The target was a winged helix-turn-helix transcriptional regulator.

Target sequence: MANLETAFEALGDPTRLAIFQRIATHPHSVGEIASHLPVSRPAVSQHLRVLKDAGLVADVRDGTRRVYEVKPEGIEALRRYLDQVWERNLKAFQAAADRKSREKGSSDDRSSGSPARKKVH

Starting binder sequence: MTEEQKRDIEDAYEDIEVLKKFRKLIKEKEKKYGKDSPETKALKKEAEYRLVIAWIQVLNAVRKGNITDEELLEEFRKELKLLEEEIQ

Modelled complex:
Amino acid sequence: MANLETAFEALGDPTRLAIFQRIATHPHSVGEIASHLPVSRPAVSQHLRVLKDAGLVADVRDGTRRVYEVKPEGIEALRRYLDQVWERNLKAFQAAADRKSREKGSSDDRSSGSPARKKVH
Amino acid sequence: MTEEQKRDIEDAYEDIEVLKKFRKLIKEKEKKYGKDSPETKALKKEAEYRLVIAWIQVLNAVRKGNITDEELLEEFRKELKLLEEEIQ
Repeated sequence: MANLETAFEALGDPTRLAIFQRIATHPHSVGEIASHLPVSRPAVSQHLRVLKDAGLVADVRDGTRRVYEVKPEGIEALRRYLDQVWERNLKAFQAAADRKSREKGSSDDRSSGSPARKKVH
Repeated sequence: MTEEQKRDIEDAYEDIEVLKKFRKLIKEKEKKYGKDSPETKALKKEAEYRLVIAWIQVLNAVRKGNITDEELLEEFRKELKLLEEEIQ
């Protein structure tokens, strides 16, 4: 339970989700990911460590190279967790969001410092 | 509406269309190659990964309060479940 909740929370960061999405298409090295995203190599490595610790990706050494790939069993477990979250908690998420929308309407949006959302499709 | 809200809503509509496209493509591969062919299994794996990403994108947007439209969320859930059935 804690690992799956942690995995879901780890993908709440837009930059980390973008990194995960790239790895989901095929294995990537740190350098390959950094060449496609506005994120430094050290930052990519830190994000990959979070994803690895959450059980979503694994690294494979190829000589001096390290590539990251999606762990299929991690995906399967995450799907089961997301199904439960959706069924049990969507109304709670919506209720909290409605409350925050009313509060946010009285104050400024503070998202200007967030990592740029990058969507490649 | 903020630009982030607008983008998150647009992404959800795009995700719905992507899920529909995968379901159609899987049905085409099943018809051409069979349900258990390597071609069909590879497409189902790709669809599964994309489904999970779409699911997380929508849930993140809901957590932020950027998507509150119940009709949009119901349509997304419907298309997600239809694709899950096809992947099985």

All structures and outcomes here were computed, and none was confirmed by experiment.

Trial 1 combined D8E, D11N, E48R and Q57I. Binder D8 and D11 had no steady target contact, E48 lay against target I75 and formed a salt bridge with R79, and Q57 grazed target L17. Together, the swaps were expected to leave the complex about as strong as before. R48 made no steady contact, while I57 packed against target L17, so a loss and a gain may have cancelled. The starting design remained the running best.

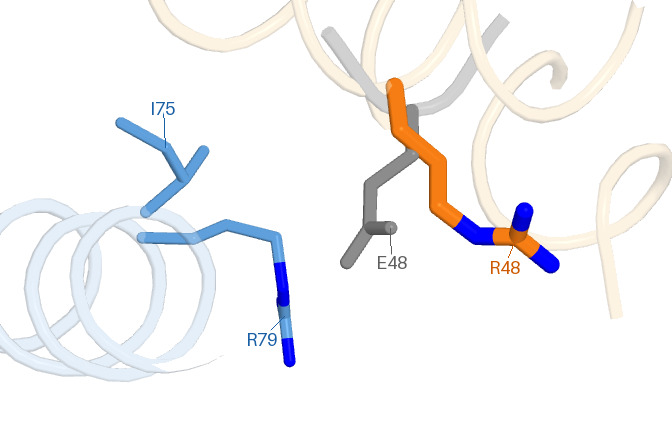
E48R beside target I75 and R79, with the old side chain gray, the new one orange and target residues blue. Only one of the repeated predictions is pictured each time, with dashes for its possible hydrogen bonds; only those that persist from model to model count as bonds in the text.

Trial 2 made W55R in the binder's second helix, where the tryptophan rested on target L82, D83 and W86. After the swap, the binder was predicted to bind tighter, and it became the running best. R55 still touched target L82 and W86, and added a hydrogen bond to the L82 backbone and a salt bridge with D83. Arginine probably suited this mixed surface by pairing a long aliphatic stem with a charged tip.

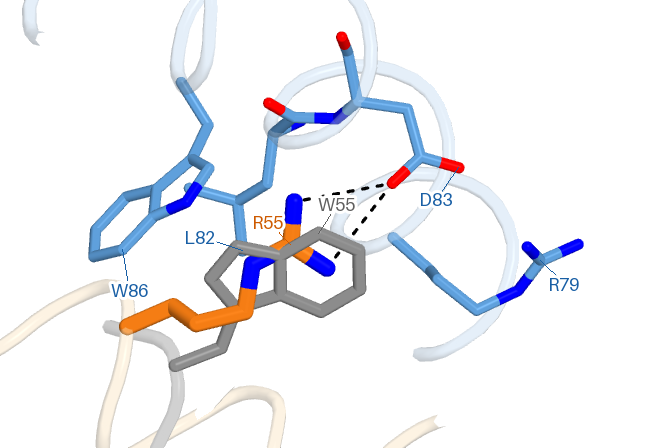
W55R with target R79, L82, D83 and W86.

Trial 3 made N60E, replacing an asparagine that hydrogen-bonded to the backbone of target L11. The model rated the binder far less potent than the running best, and the swap was dropped. E60 lost that bond and only brushed target F8. Asparagine's amide can donate to a backbone carbonyl, which a charged glutamate cannot do.

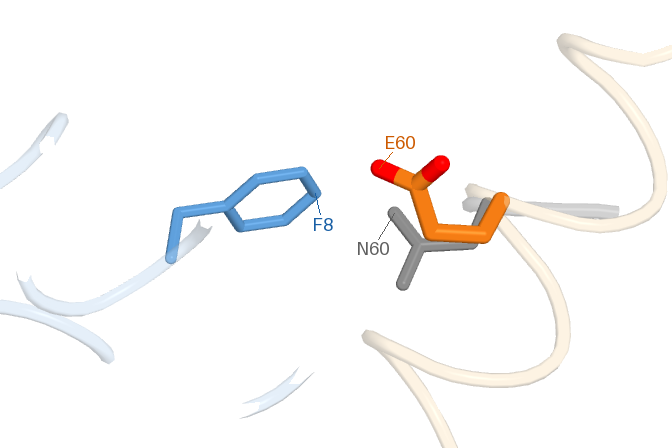
N60E near target F8, with the old binder laid onto the new pose.

Trial 4 combined E48D, Y49L, R55Q and L59Y. Binder E48 sat near the like-charged target E76, Y49 covered target A24, V70 and I75, R55 held target L82, D83 and W86, and L59 touched target F8, W86 and N89. The variant's complex was predicted to be less tight than that of the running best, and it was set aside. D48 grazed target R79, L49 no longer reached V70, Q55 kept only its packing on L82, and Y59 met F8, V85, W86 and L90. Losing the arginine's polar bonds may have mattered, but no swap was isolated.

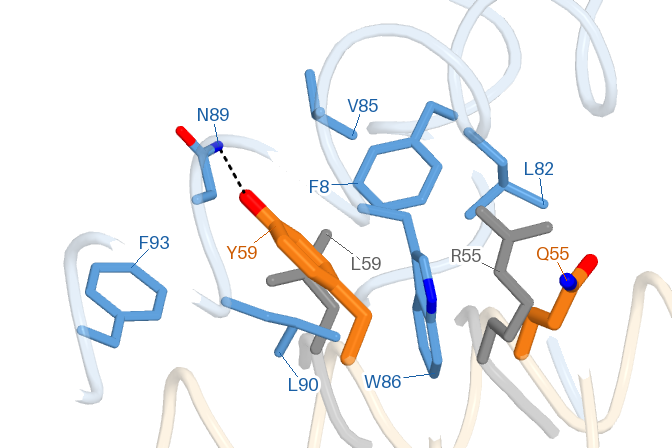
L59Y and R55Q with target F8, L82, V85, W86, N89, L90 and F93.

Trial 5 made V52K in the second helix, where the valine sat against target L78. This swap was expected to weaken the complex greatly and was not kept. The model could not place the variant with confidence. A long, charged lysine was probably a poor fit for a snug hydrophobic site beside target R79.

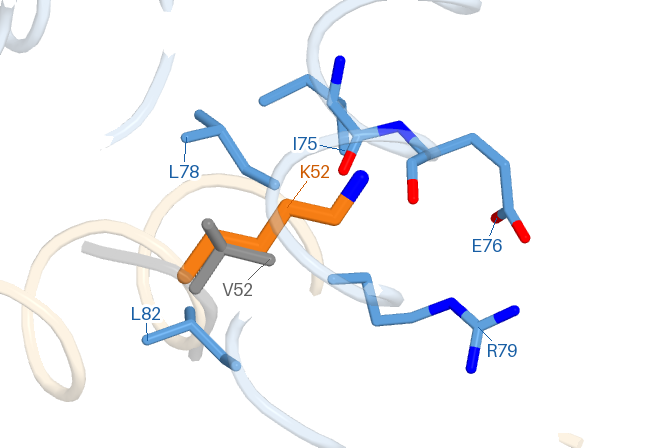
V52K with target I75, E76, L78, R79 and L82, the variant laid onto the earlier design's pose.

Trial 6 made Q57Y at a binder position that leaned on target L17. Afterwards, the binder was predicted to bind far more loosely, so Q57 stayed. Y57 still touched target L17, but binder R55 lost its bond to the target L82 backbone and its contact with W86, and binder I56 left target L78. The bulky ring may have disturbed the seating of the helix, whereas the smaller isoleucine had seemed tolerable in trial 1.

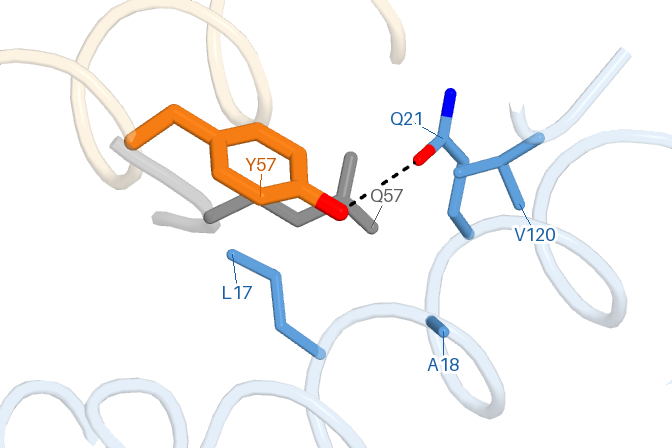
Q57Y with target L17, A18 and Q21.

Trial 7 made N60P, again replacing the asparagine bonded to the backbone of target L11. The prediction made the binder less potent than the running best, and the swap was discarded. P60 packed against target F8 and the pose shifted, bringing binder E46 onto target T25 and breaking R55's bond to the target L82 backbone. Like glutamate, proline could not donate a hydrogen bond, and it may also have strained the helix.

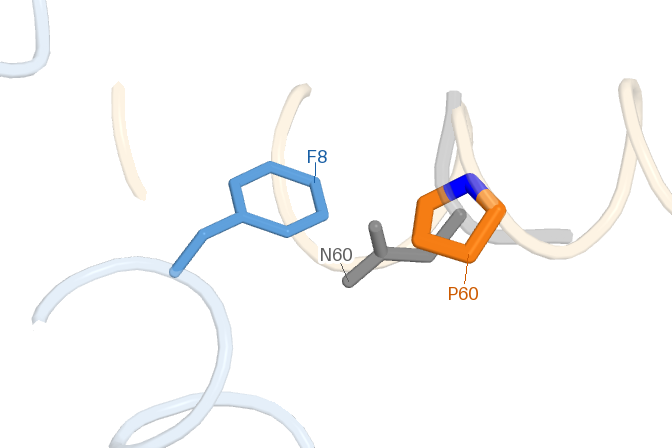
N60P near target F8, with the old binder laid onto the new pose.

Trial 8 made I56V, in the middle of a hydrophobic patch formed by target F8, L11, L17, L78 and L82. The variant's complex was computed to be tighter, making it the running best. V56 touched target F8, L11 and L82 but no longer L17 or L78. The contacts did not explain the gain, though removing a methyl group may have eased crowding.

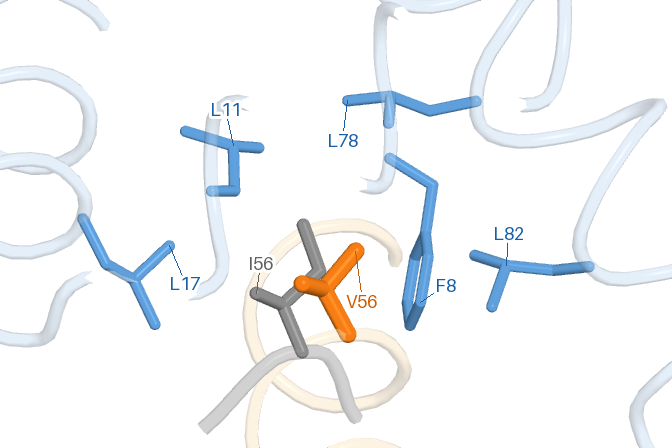
I56V with target F8, L11, L17, L78 and L82.

Trial 9 made R63H toward the end of the second helix, where the arginine lightly touched target F8, Y81 and N89. The swap was expected to weaken the complex sharply and was dropped. H63 gained a hydrogen bond to target N89, so the contacts offered little explanation. Arginine's reach or positive charge may have counted for more than its light contacts suggested.

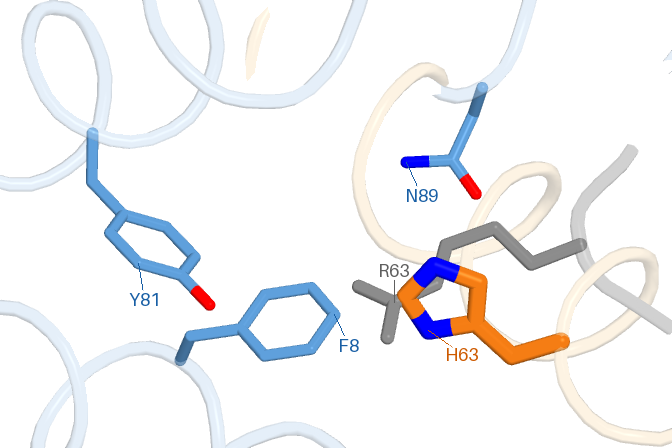
R63H with target F8, Y81 and N89.

Trial 10 made E79K in the binder's third helix, at a position with no steady target contact. After the swap, the binder was predicted to bind about as before, and the running best stood. K79 also stayed clear of the target, although binder V52 picked up target R79. The charge reversal was probably too far from the interface to matter.

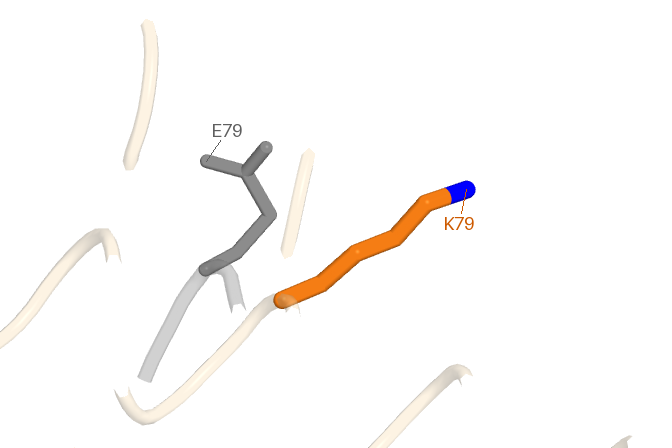
E79K with the old binder laid onto the new pose and no target residue close enough to draw.

Trial 11 combined L25E, E46Q, D69S and E70P. Binder L25 and the loop residue D69 had no steady target contact, E46 grazed target T25, and E70, at the start of the third helix, lay near the like-charged target D98. The model rated this binder more potent, and it became the running best with all of these swaps. E25 and S69 stayed off the target, Q46 brushed target A24 and T25, and P70 packed against target F93 and Q94. Binder V62 also met target N89, and the binder's L73 backbone hydrogen-bonded to target W86. Proline suits a helix start and may have replaced repulsion with packing, but the credit belonged to the set.

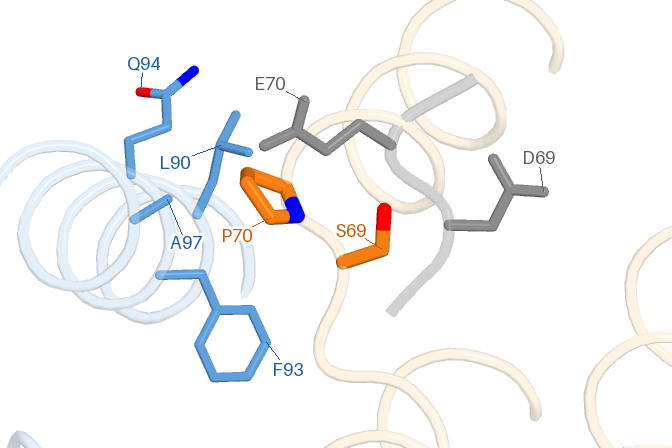
E70P and D69S with target L90, F93, Q94 and A97, the old binder laid onto the new pose.

Trial 12 combined I67M, T68I, L73F and E84Q. Binder loop residues I67 and T68 grazed target F93, L73 bonded to target W86 through its backbone and packed among W86, N89, L90 and F93, and E84 paired with target R79. The variant's complex was predicted to be less tight than that of the running best, and it was not kept. M67 settled on target F93 and I68 still grazed it, but F73 retained only L90 and F93, and Q84 lost the salt bridge. Either loss could have contributed.

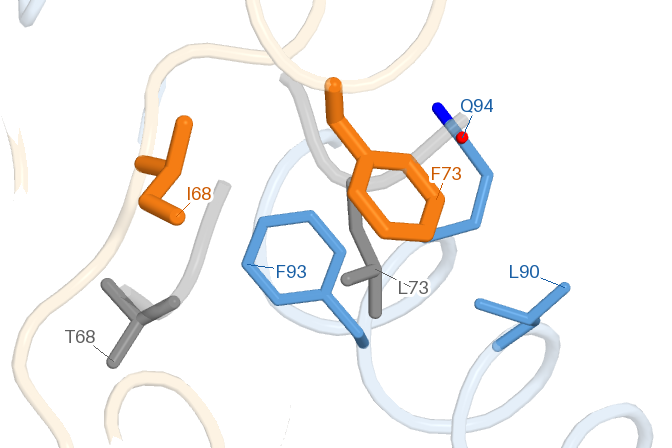
L73F and T68I with target L90, F93 and Q94, the old binder laid onto the new pose.

Trial 13 made V58Y, where the binder's valine rested on target W86. The swap was expected to leave the complex's strength about unchanged, and it was not carried forward. Y58 also rested on target W86, while the pose shifted and neighboring binder residues traded contacts. The site apparently had room for a ring but gained nothing from it.

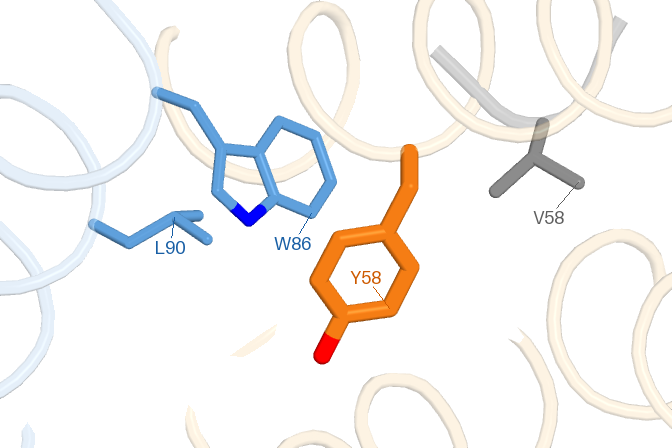
V58Y with target W86 and L90.

Trial 14 combined Q46L, I53H, I67L and L80W. Binder Q46 brushed target A24 and T25, I53 packed against target F20 and Q21, I67 grazed target F93, and L80 touched target W86. After these swaps, the binder was predicted to bind much more loosely, and they were dropped. L46 packed against target T25, and L67 and W80 kept their predecessors' partners. H53 touched target L17 and hydrogen-bonded to Q21 but left F20. Trading hydrophobic packing for a polar ring may have hurt, though it was not tested alone.

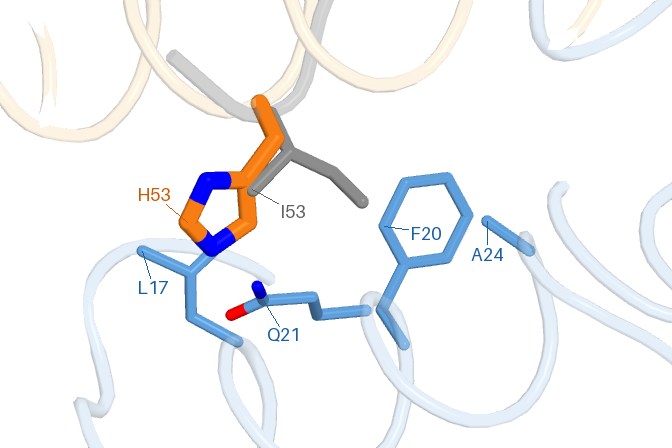
I53H with target L17, F20, Q21 and A24.

Trial 15 combined V52W, R63H, T68V and R77K. Binder V52 nestled among target I75, L78 and R79, and R63 now lay on target F8 and bonded to its backbone. Binder T68 grazed target F93, and R77 touched target W86 and paired with E87. The model rated the variant far less potent than the running best and found no reliable placement for it, so it was discarded. R63H alone had already been costly, and tryptophan, like lysine, was plausibly too large for position 52.

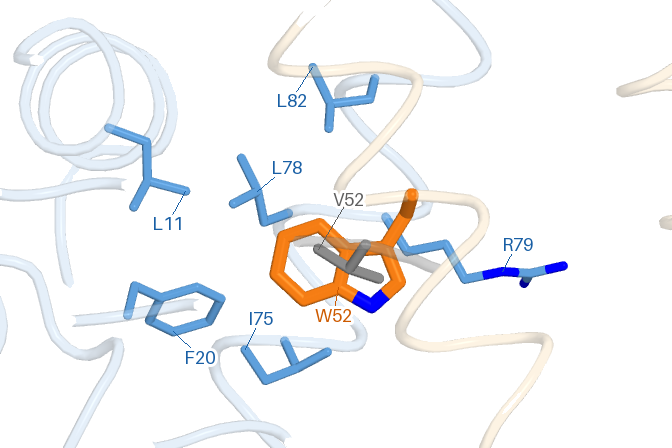
V52W with target L11, F20, I75, L78, R79 and L82.

Trial 16 made I53M, replacing the isoleucine on target F20 and Q21. The variant's complex was computed to be less tight than that of the running best, so I53 stayed. M53 kept both partners and reached target L17, which binder V56 lost. The longer, more flexible side chain may have intruded on its neighbor's packing.

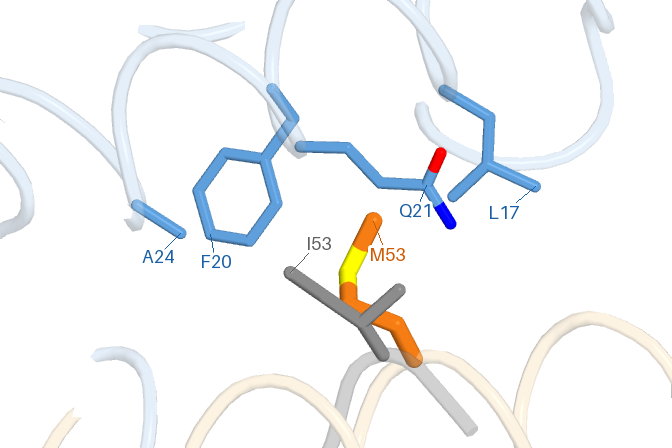
I53M with target L17, F20, Q21 and A24.

Trial 17 made R63I, replacing the arginine that lay on target F8 and bonded to its backbone. The swap was expected to weaken the complex and was not kept. I63 preserved the packing but lost the hydrogen bond, and the binder's L73 backbone also lost its bond to target W86. Taken with the histidine result, this suggested that the site favored arginine's length and charged tip.

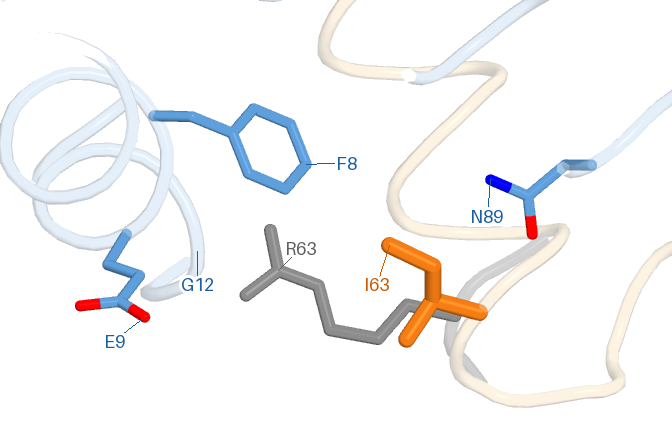
R63I with target F8, E9, G12 and N89.

Trial 18 combined E17S, Y49R, N60E and R63A. Binder E17 had no steady target contact, Y49 covered target A24, V70 and I75, and N60 and R63 bonded to the backbones of target L11 and F8, respectively. After these swaps, the binder was predicted to bind far more loosely, and the running best stood. S17 and A63 made no steady contact, R49 exchanged the tyrosine's packing for a bond to the target A24 backbone, and E60 touched target F8 and bonded to the G12 backbone. N60E alone had been costly, and the changes at 49 and 63 may have added to the loss.

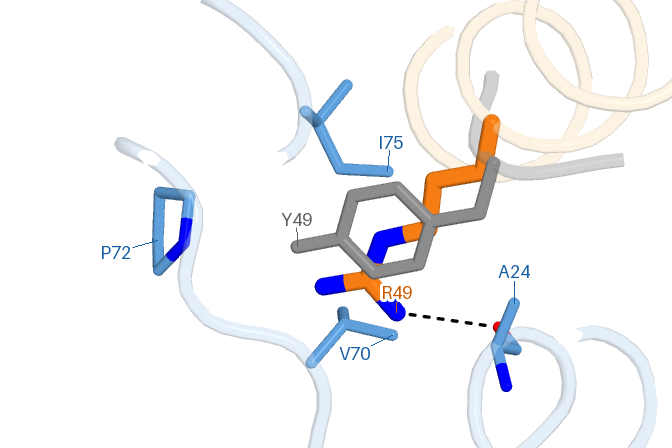
Y49R with target A24, V70, P72 and I75.

The overall best design came from trial 11 and carried L25E, E46Q, W55R, I56V, D69S and E70P. It was predicted to bind far better than the start, with a confidently modelled interface.

Final binder sequence: MTEEQKRDIEDAYEDIEVLKKFRKEIKEKEKKYGKDSPETKALKKQAEYRLVIARVQVLNAVRKGNITSPELLEEFRKELKLLEEEIQ

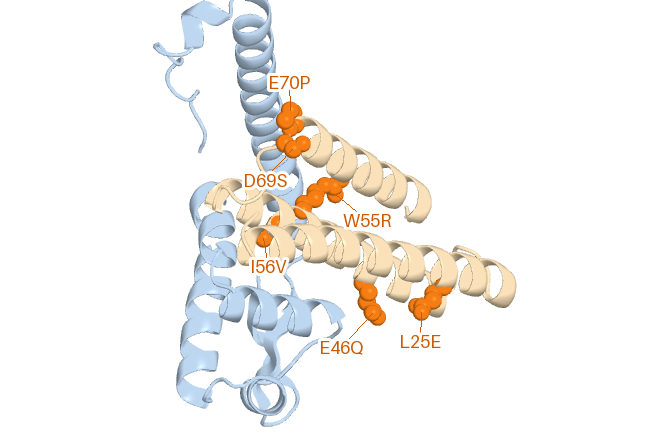
The whole final complex, with the target pale blue, the binder pale orange and side chains that differ from the start as orange spheres.

For this target, the predictions favored a second helix with compact, branched hydrophobic side chains at its center: binder V52 against target I75, L78 and R79, I53 against F20 and Q21, and V56 against L11, L17 and L82. Binder Y49 and L59 extended this packing, though they were changed only in combinations. Around it, the predictions favored hydrogen-bond donors, with binder N60 and R63 reaching the target backbone at L11 and F8. They also preferred arginine at binder position 55 beside target W86, although its salt bridge with D83 was absent from the final model.

On the third helix, the best-predicted design placed P70 and L73 against target F93, set L73, F76, R77 and L80 around target W86, and paired R77 and E84 with target E87 and R79. Evidence for these came from contacts and combined swaps. The predictions tolerated a ring at binder position 58 and a charge reversal at 79. They disfavored large or charged residues at 52, methionine and possibly histidine at 53, tyrosine at 57, and every replacement tried for N60 or R63.